NusB is a bacterial transcription antitermination protein, and the version targeted here came from Mycoplasmatota. The site was a mostly helical surface where nonpolar side chains lay among charged and polar ones, and the binder was a helical miniprotein of 91 residues.

Target sequence: MTQTTNKKYPFSKRRIHRMELVSLIYTYELFDSKINTNEIFASYNLSSEQITILEAIEKKYEILQKLIINFIGQNWTWTRILPLIRSILLLGTWELLITDNKIVIDEMVSMTKDYTLENDNEYKFVNAVLDKINQFYEDENLKAYKKTIKNPKTLKEV

Starting binder sequence: MEELIKLAEGMIKDPENSEKVKEAAKELIKALKALKENKSEENIEKVKKVLHELAKEMLKDLITSEDEEEIQKTMAILQKIQDSVEEVINQ

Predicted complex (target, then binder):
Amino acid sequence: MTQTTNKKYPFSKRRIHRMELVSLIYTYELFDSKINTNEIFASYNLSSEQITILEAIEKKYEILQKLIINFIGQNWTWTRILPLIRSILLLGTWELLITDNKIVIDEMVSMTKDYTLENDNEYKFVNAVLDKINQFYEDENLKAYKKTIKNPKTLKEV
Amino acid sequence: MEELIKLAEGMIKDPENSEKVKEAAKELIKALKALKENKSEENIEKVKKVLHELAKEMLKDLITSEDEEEIQKTMAILQKIQDSVEEVINQ
């Protein structure tokens, strides 16, 4: 097998951090095991932002999973979603609360394309699901929650 | 069916549930009673739609909650409702 990879575009630090998070989540999704941040943090040097994201995903895992299931349509079940795609959706679903929605969706779709073949449609599935979740997050109570987790100083001034 | 309706009625009485969750639970009860009277494709589809809306409202409250015990309780209720509806629709 001949693989020629003369050069790759450098990934941004944030993209590398996302790829690392997806890879870590993927390990647990592949074996249908619960994310264990204590195990991860004992073995990996992660940024404080990565730690915060993984702790949130571990804590809210069942909620995130149910939210994704709610938007995947009648023909899909959680177990039919490839573990890697589950991992991208889990991270994307959380990041839509803390990062600009277009940035998150573009990054998750791009990552999906990088991991799949040209004639695969997984990136379209990821885009559709995250877009619906983004619309779900446009609720006024969730907008207030977004501000709380991005800027905790706002709570103290009320 | 009767157990499912009682579960939804309990959600309406629980003061910890938001008004939107209680309203969606009322719509689910109405759709379930209609399905009990006449199991038609229209009534099945109505139950599916109102369950979808109930799940959305419960998930909005869940995503913002920090109370682990309340999260576990509410997730279990949601799962039980979804499983029970699937049984009712498929039988």

The starting binder laid its third and fourth helices, and the loop between them, across the target stretches from Lys59 to Asn70 and from Phe136 to Tyr145. All structures and effects on binding were computed, and none was measured. Each trial was made on the baseline, meaning the best design up to that point.

## Trial 1: Glu66 and Ile71

Changing binder glutamate 66 to arginine and isoleucine 71 to valine made predicted binding weaker. Glu66, in the loop, had formed a salt bridge with target Lys59, whereas arginine only grazed target Thr148. Valine, in helix 4, kept the contact with target Ile63. Elsewhere, binder Lys20 lost its salt bridge to target Asp139. Charge reversal beside a lysine was the likelier cause, though the edits were not separated.

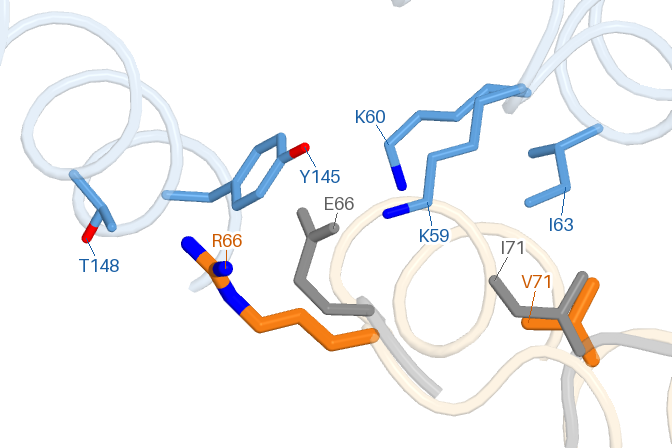
Binder glutamate 66 to arginine and isoleucine 71 to valine near target Lys59, Lys60, Ile63, Tyr145 and Thr148, with old side chains gray, new ones orange and target residues blue. These views use one predicted model apiece and draw its polar contacts as dashes; the discussion ignores those that don't recur across predictions.

## Trial 2: Glu66

The predicted affinity of the glutamate 66 to lysine variant came out behind the baseline. Lysine gave up the salt bridge to target Lys59 and found no lasting partner, and the link between binder Lys20 and target Asp139 disappeared again. Both positive replacements had shed the same bridges, suggesting that this loop position suited an acid facing the target's lysines.

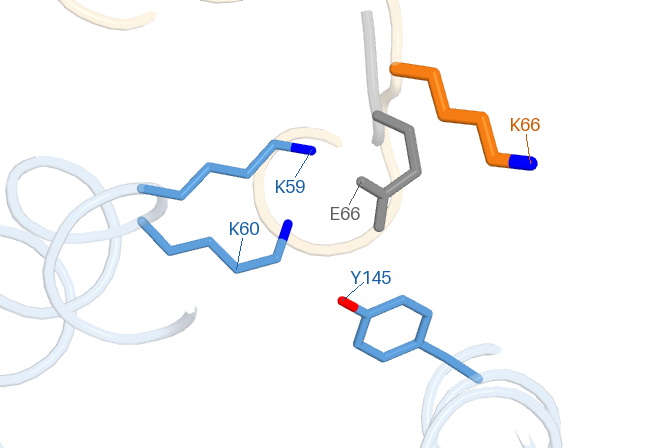
Binder glutamate 66 to lysine, with target Lys59, Lys60 and Tyr145.

## Trial 3: Leu62 and Ile63

With leucine 62 to isoleucine and isoleucine 63 to lysine in place, predicted binding fell sharply. Both original residues, at the end of helix 3, had rested against target Ile63, and binder Ile63 had also reached target Leu97. The variant could not be placed reliably on the target. Burying a charge in this nonpolar patch would be costly, but the branched side chain at 62 may also have contributed.

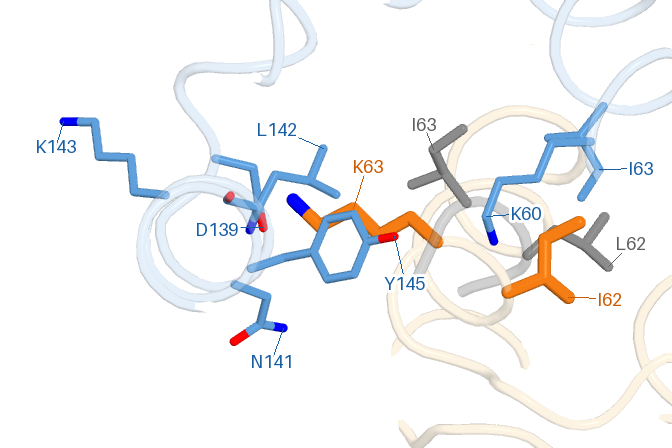
Binder leucine 62 to isoleucine and isoleucine 63 to lysine, overlaid on the earlier pose near target Lys60, Ile63, Leu142 and Tyr145.

## Trial 4: Ala55

The modelling suggested that alanine 55 to methionine did not appreciably affect recognition of the target. Alanine, in helix 3, had only brushed target Asn70, and the longer methionine did no more. Binder Ile63 gained a contact with target Trp94, while binder Ile71 lost its own with target Ile63. The extra bulk apparently found nothing to fill, and the baseline was kept.

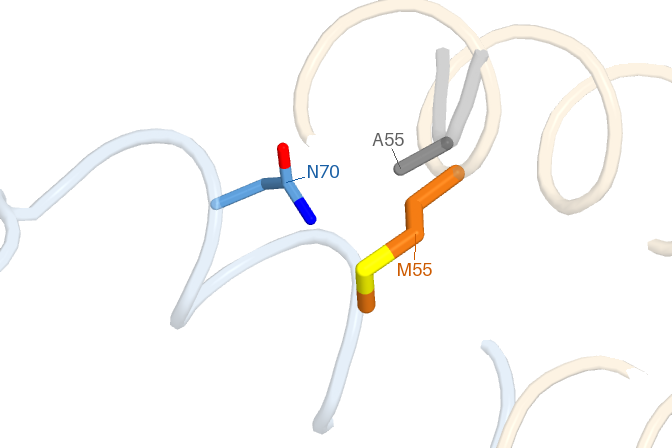
Binder alanine 55 to methionine, beside target Asn70.

## Trial 5: Leu62

Following the edit of leucine 62 to phenylalanine, computed binding was reduced. Leucine had nestled against target Ile63, and phenylalanine lost that contact, making only a backbone hydrogen bond to target Lys60. Binder Lys20 and Lys60 both let go of target Asp139. The latter moved to target Glu140, which also lay unfavorably close to binder Glu57. The ring probably fitted poorly and nudged the helix along the surface.

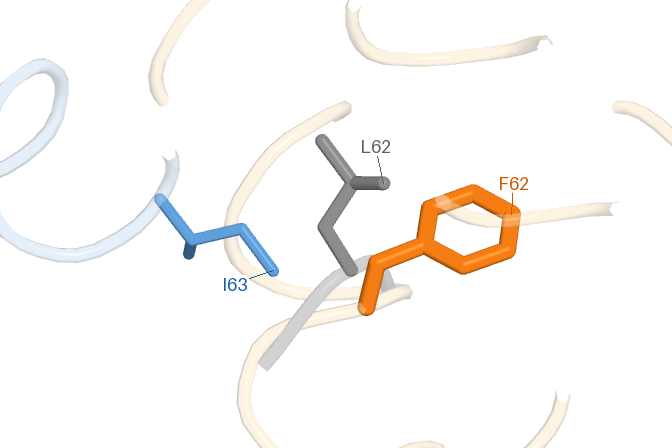
Binder leucine 62 to phenylalanine, beside target Ile63.

## Trial 6: Met75

Applied to this binder, methionine 75 to leucine was predicted to be beneficial. Methionine, in helix 4, had lain across target Glu62, Ile63 and Lys66, and leucine kept Glu62 and Lys66. Binder Glu66 gained a salt bridge to target Lys60, while binder Gln82 lost its hydrogen bond to target Lys66. The less flexible leucine may have covered the nonpolar stems of these charged side chains at a lower entropic cost. This variant became the baseline.

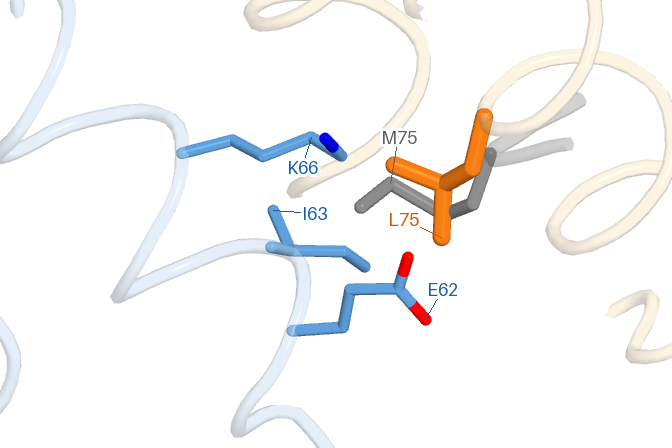
Binder methionine 75 to leucine, with target Glu62, Ile63 and Lys66.

## Trial 7: Leu62 and Leu75

Changing leucine 62 to methionine and leucine 75 to valine made predicted binding much weaker. Methionine still touched target Ile63 and added a backbone hydrogen bond to target Lys60. Valine kept target Lys66 but no longer reached Glu62, and binder Glu66 lost its new salt bridge to target Lys60. Valine is short and a poor helix former, which might explain the drop, but neither edit was tested alone.

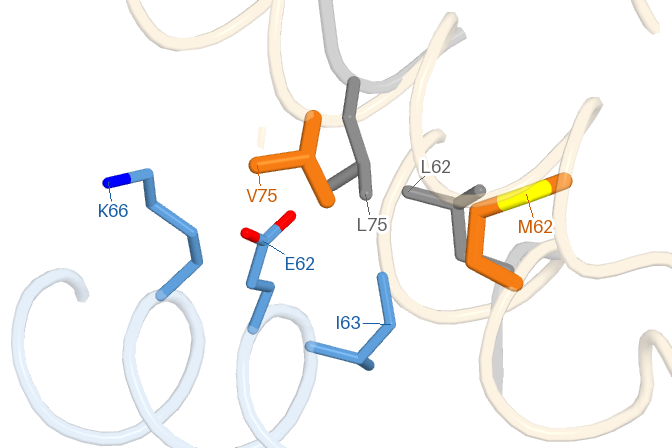
Binder leucine 62 to methionine and leucine 75 to valine, with target Glu62, Ile63 and Lys66.

## Trial 8: His52 and Thr64

The predicted affinity of the variant carrying histidine 52 to leucine and threonine 64 to proline came out ahead of the baseline. Histidine, in helix 3, had touched target Asn70 and Phe71, while leucine settled on Asn70 alone and made a backbone hydrogen bond to it. Proline, in the loop, retained threonine's contact with target Tyr145. Binder Ile63 shifted from target Ile63 toward Phe136 and Tyr145, and binder Glu66 lost its bridge to target Lys60.

Proline may have stiffened the loop in a shape suited to those aromatic residues, but the gain belonged to the pair. Both edits were carried forward.

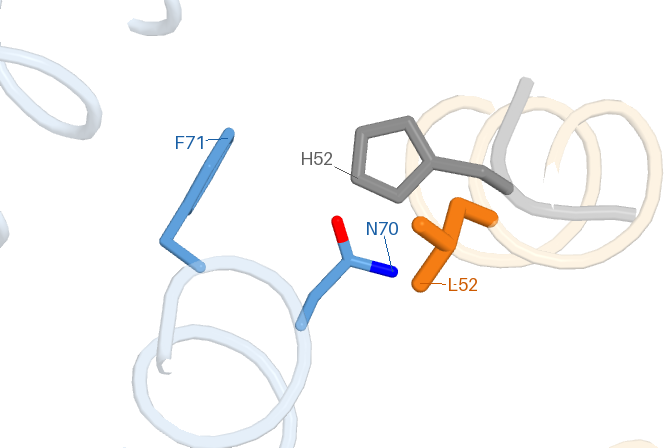
Binder histidine 52 to leucine, with target Asn70 and Phe71.

## Trial 9: Lys60 and Leu62

With lysine 60 to phenylalanine and leucine 62 to phenylalanine in place, predicted binding fell steeply. Binder Lys60, in helix 3, had laid its chain along target Phe136 and Leu142 and paired its charge with Asp139, while Leu62 had touched target Ile63. The variant had no dependable bound arrangement. Phenylalanine at 62 had already been unfavorable alone, and removing a salt bridge plausibly compounded the damage.

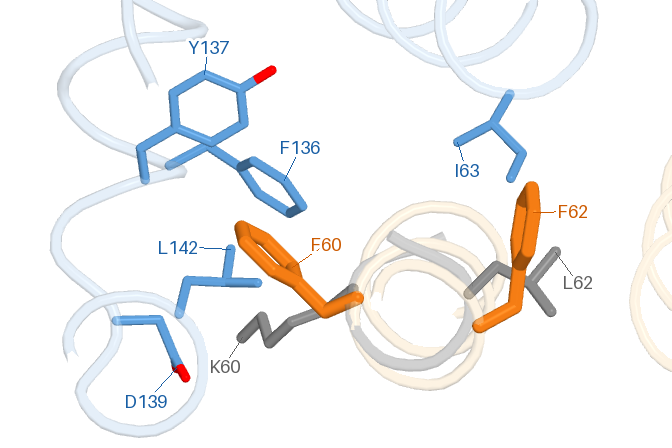
Binder lysine 60 to phenylalanine and leucine 62 to phenylalanine, overlaid on the earlier pose near target Ile63, Phe136, Asp139 and Leu142.

## Trial 10: Leu78

The modelling suggested that leucine 78 to phenylalanine severely hindered recognition of the target. Leucine, in helix 4, had made only glancing contact with target Lys66, and phenylalanine made no persistent contact at all. Binder Lys60 left target Phe136 and Asp139 for Glu140. So little was lost locally that the effect was probably indirect, perhaps through the ring disturbing how the binder's helices fitted together.

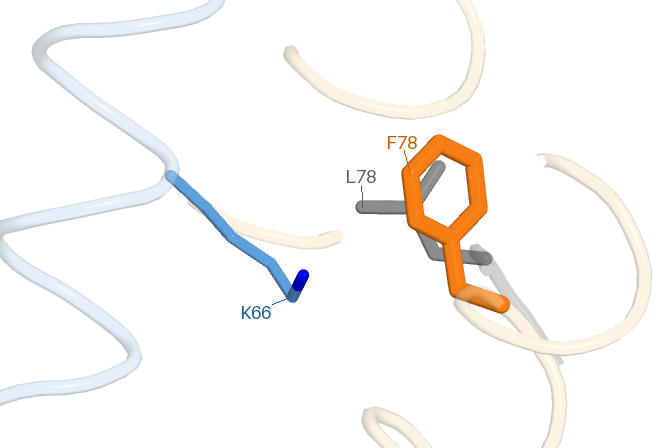
Binder leucine 78 to phenylalanine, beside target Lys66.

## Trial 11: Leu52

Following the edit of leucine 52 to tyrosine, computed binding was greatly reduced. Tyrosine touched target Asn70 and Phe71 but lacked leucine's backbone hydrogen bond to Asn70. Binder Leu59 lost contact with target Ile63, although binder Gln72 gained a hydrogen bond to target Glu62. The large ring may have kept helix 3 from seating closely, despite reaching more of the target.

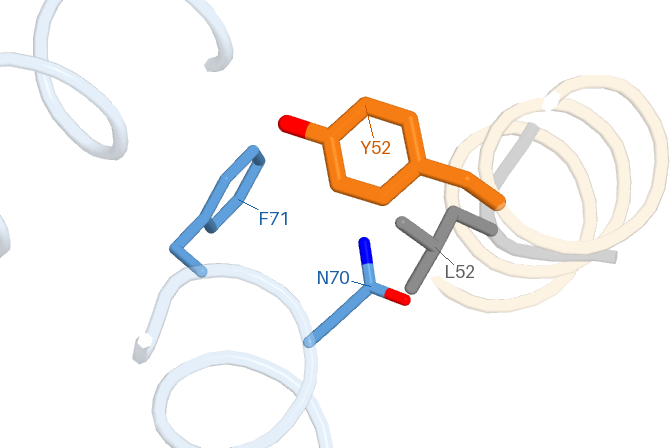
Binder leucine 52 to tyrosine, with target Asn70 and Phe71.

## Trial 12: Gln72

Applied to this binder, glutamine 72 to phenylalanine was predicted to be strongly detrimental. Glutamine had sat on helix 4 at the edge of the interface, just within reach of target Glu62. The variant adopted a different pose, with phenylalanine against target Asp114 and Tyr115. An exposed aromatic ring may have favored this competing, poorer arrangement.

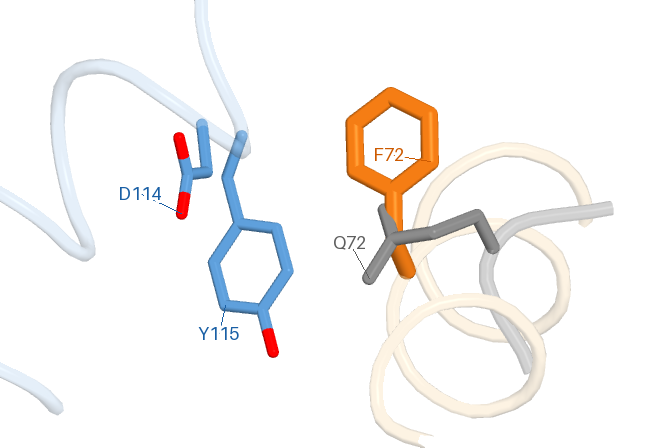
Binder glutamine 72 to phenylalanine, with the old binder overlaid on the new pose near target Asp114 and Tyr115.

## Trial 13: Lys48

Changing lysine 48 to arginine made predicted binding stronger. Lysine, in helix 3, had scarcely met Gln74 in a target loop, whereas arginine lay against it and formed a hydrogen bond. Binder Leu59 gained contact with target Asn70, and binder Leu78 and Gln82 engaged target Lys66, while a few contacts near the binder's loop were lost. Arginine's longer reach and broad hydrogen-bonding head probably secured this end of the interface. The variant became the baseline.

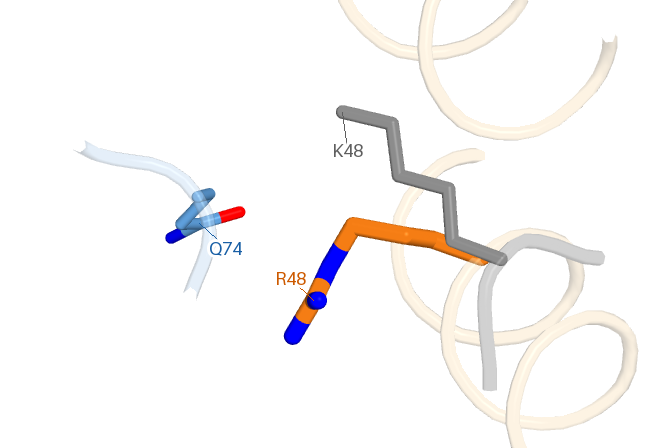
Binder lysine 48 to arginine, beside target Gln74.

## Trial 14: Leu52 and Ile63

The predicted affinity of the variant carrying leucine 52 to histidine and isoleucine 63 to leucine came out behind the baseline. The restored histidine added hydrogen bonds to target Asn70 and touched Phe71. Leucine at 63 kept target Tyr145 but traded Phe136 and Leu142 for Ile63, Leu97 and Tyr137. The contacts that binder Leu59, Leu78 and Gln82 had just gained were lost. The extra hydrogen bonds apparently did not offset the altered seating, though either edit could have caused it.

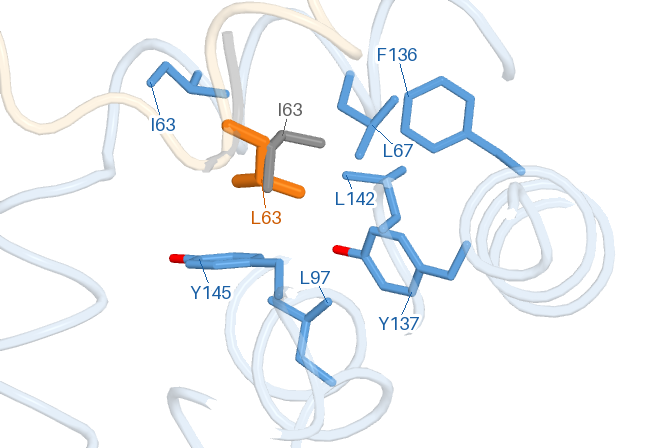
Binder isoleucine 63 to leucine, among target Ile63, Leu97, Phe136, Tyr137, Leu142 and Tyr145.

## Trial 15: Lys20

With lysine 20 to glutamate in place, predicted binding stayed about level. This helix 2 lysine had formed a salt bridge with target Asp139 in the starting design, but by now the two hardly met, and glutamate made no stable contact. The position seemed too peripheral for its charge to matter, and the edit was not kept.

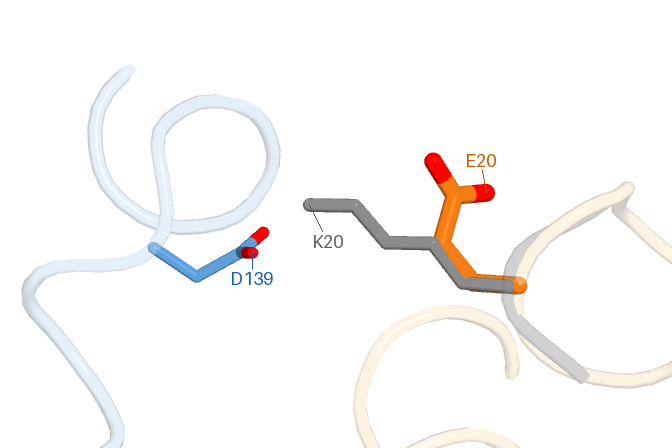
Binder lysine 20 to glutamate, near target Asp139.

## The resulting design

The best design came from trial 13 and carried lysine 48 to arginine, histidine 52 to leucine, threonine 64 to proline and methionine 75 to leucine. It was predicted to bind far better than the starting design, with a confidently modelled interface.

Final binder sequence: MEELIKLAEGMIKDPENSEKVKEAAKELIKALKALKENKSEENIEKVRKVLLELAKEMLKDLIPSEDEEEIQKTLAILQKIQDSVEEVINQ

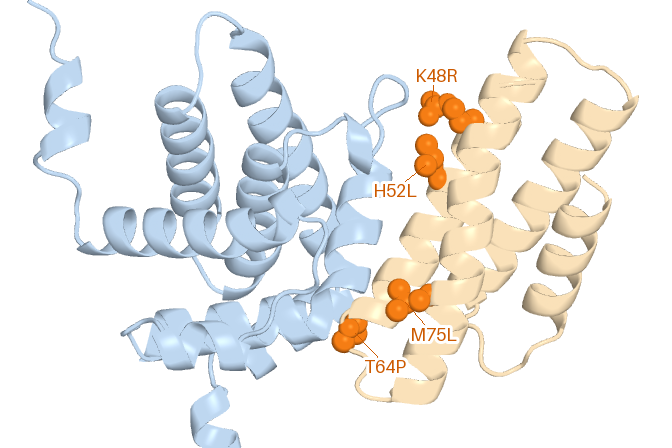
The final complex, with the target pale blue, the binder pale orange and side chains that differ from the start as orange spheres.

## What the target wanted

The predictions favored a nonpolar center of moderately sized side chains. Binder Leu59 covered target Leu67 and its neighbors, Leu62 met target Ile63, and binder Ile63 and Pro64 together covered target Phe136, Leu142 and Tyr145. Binder Leu52 sat against target Asn70, with Leu75 and Leu78 along target Lys66. Support for Leu52 and Pro64 came partly from their joint introduction.

Around that center, the predictions favored matched polar partners: binder Arg48 for target Gln74, binder Lys60 for target Asp139, and an acid at binder position 66 for target Lys59 and Lys60. Binder Gln79 and Gln82 added hydrogen bonds to target Lys66.

The predictions argued against a positive charge at binder position 66 and against phenylalanine at 62, 72 or 78 or tyrosine at 52. Lysine at 63, phenylalanine at 60 and valine at 75 were also suspect, although each was tried only in a pair. The edits at positions 20 and 55 made little predicted difference.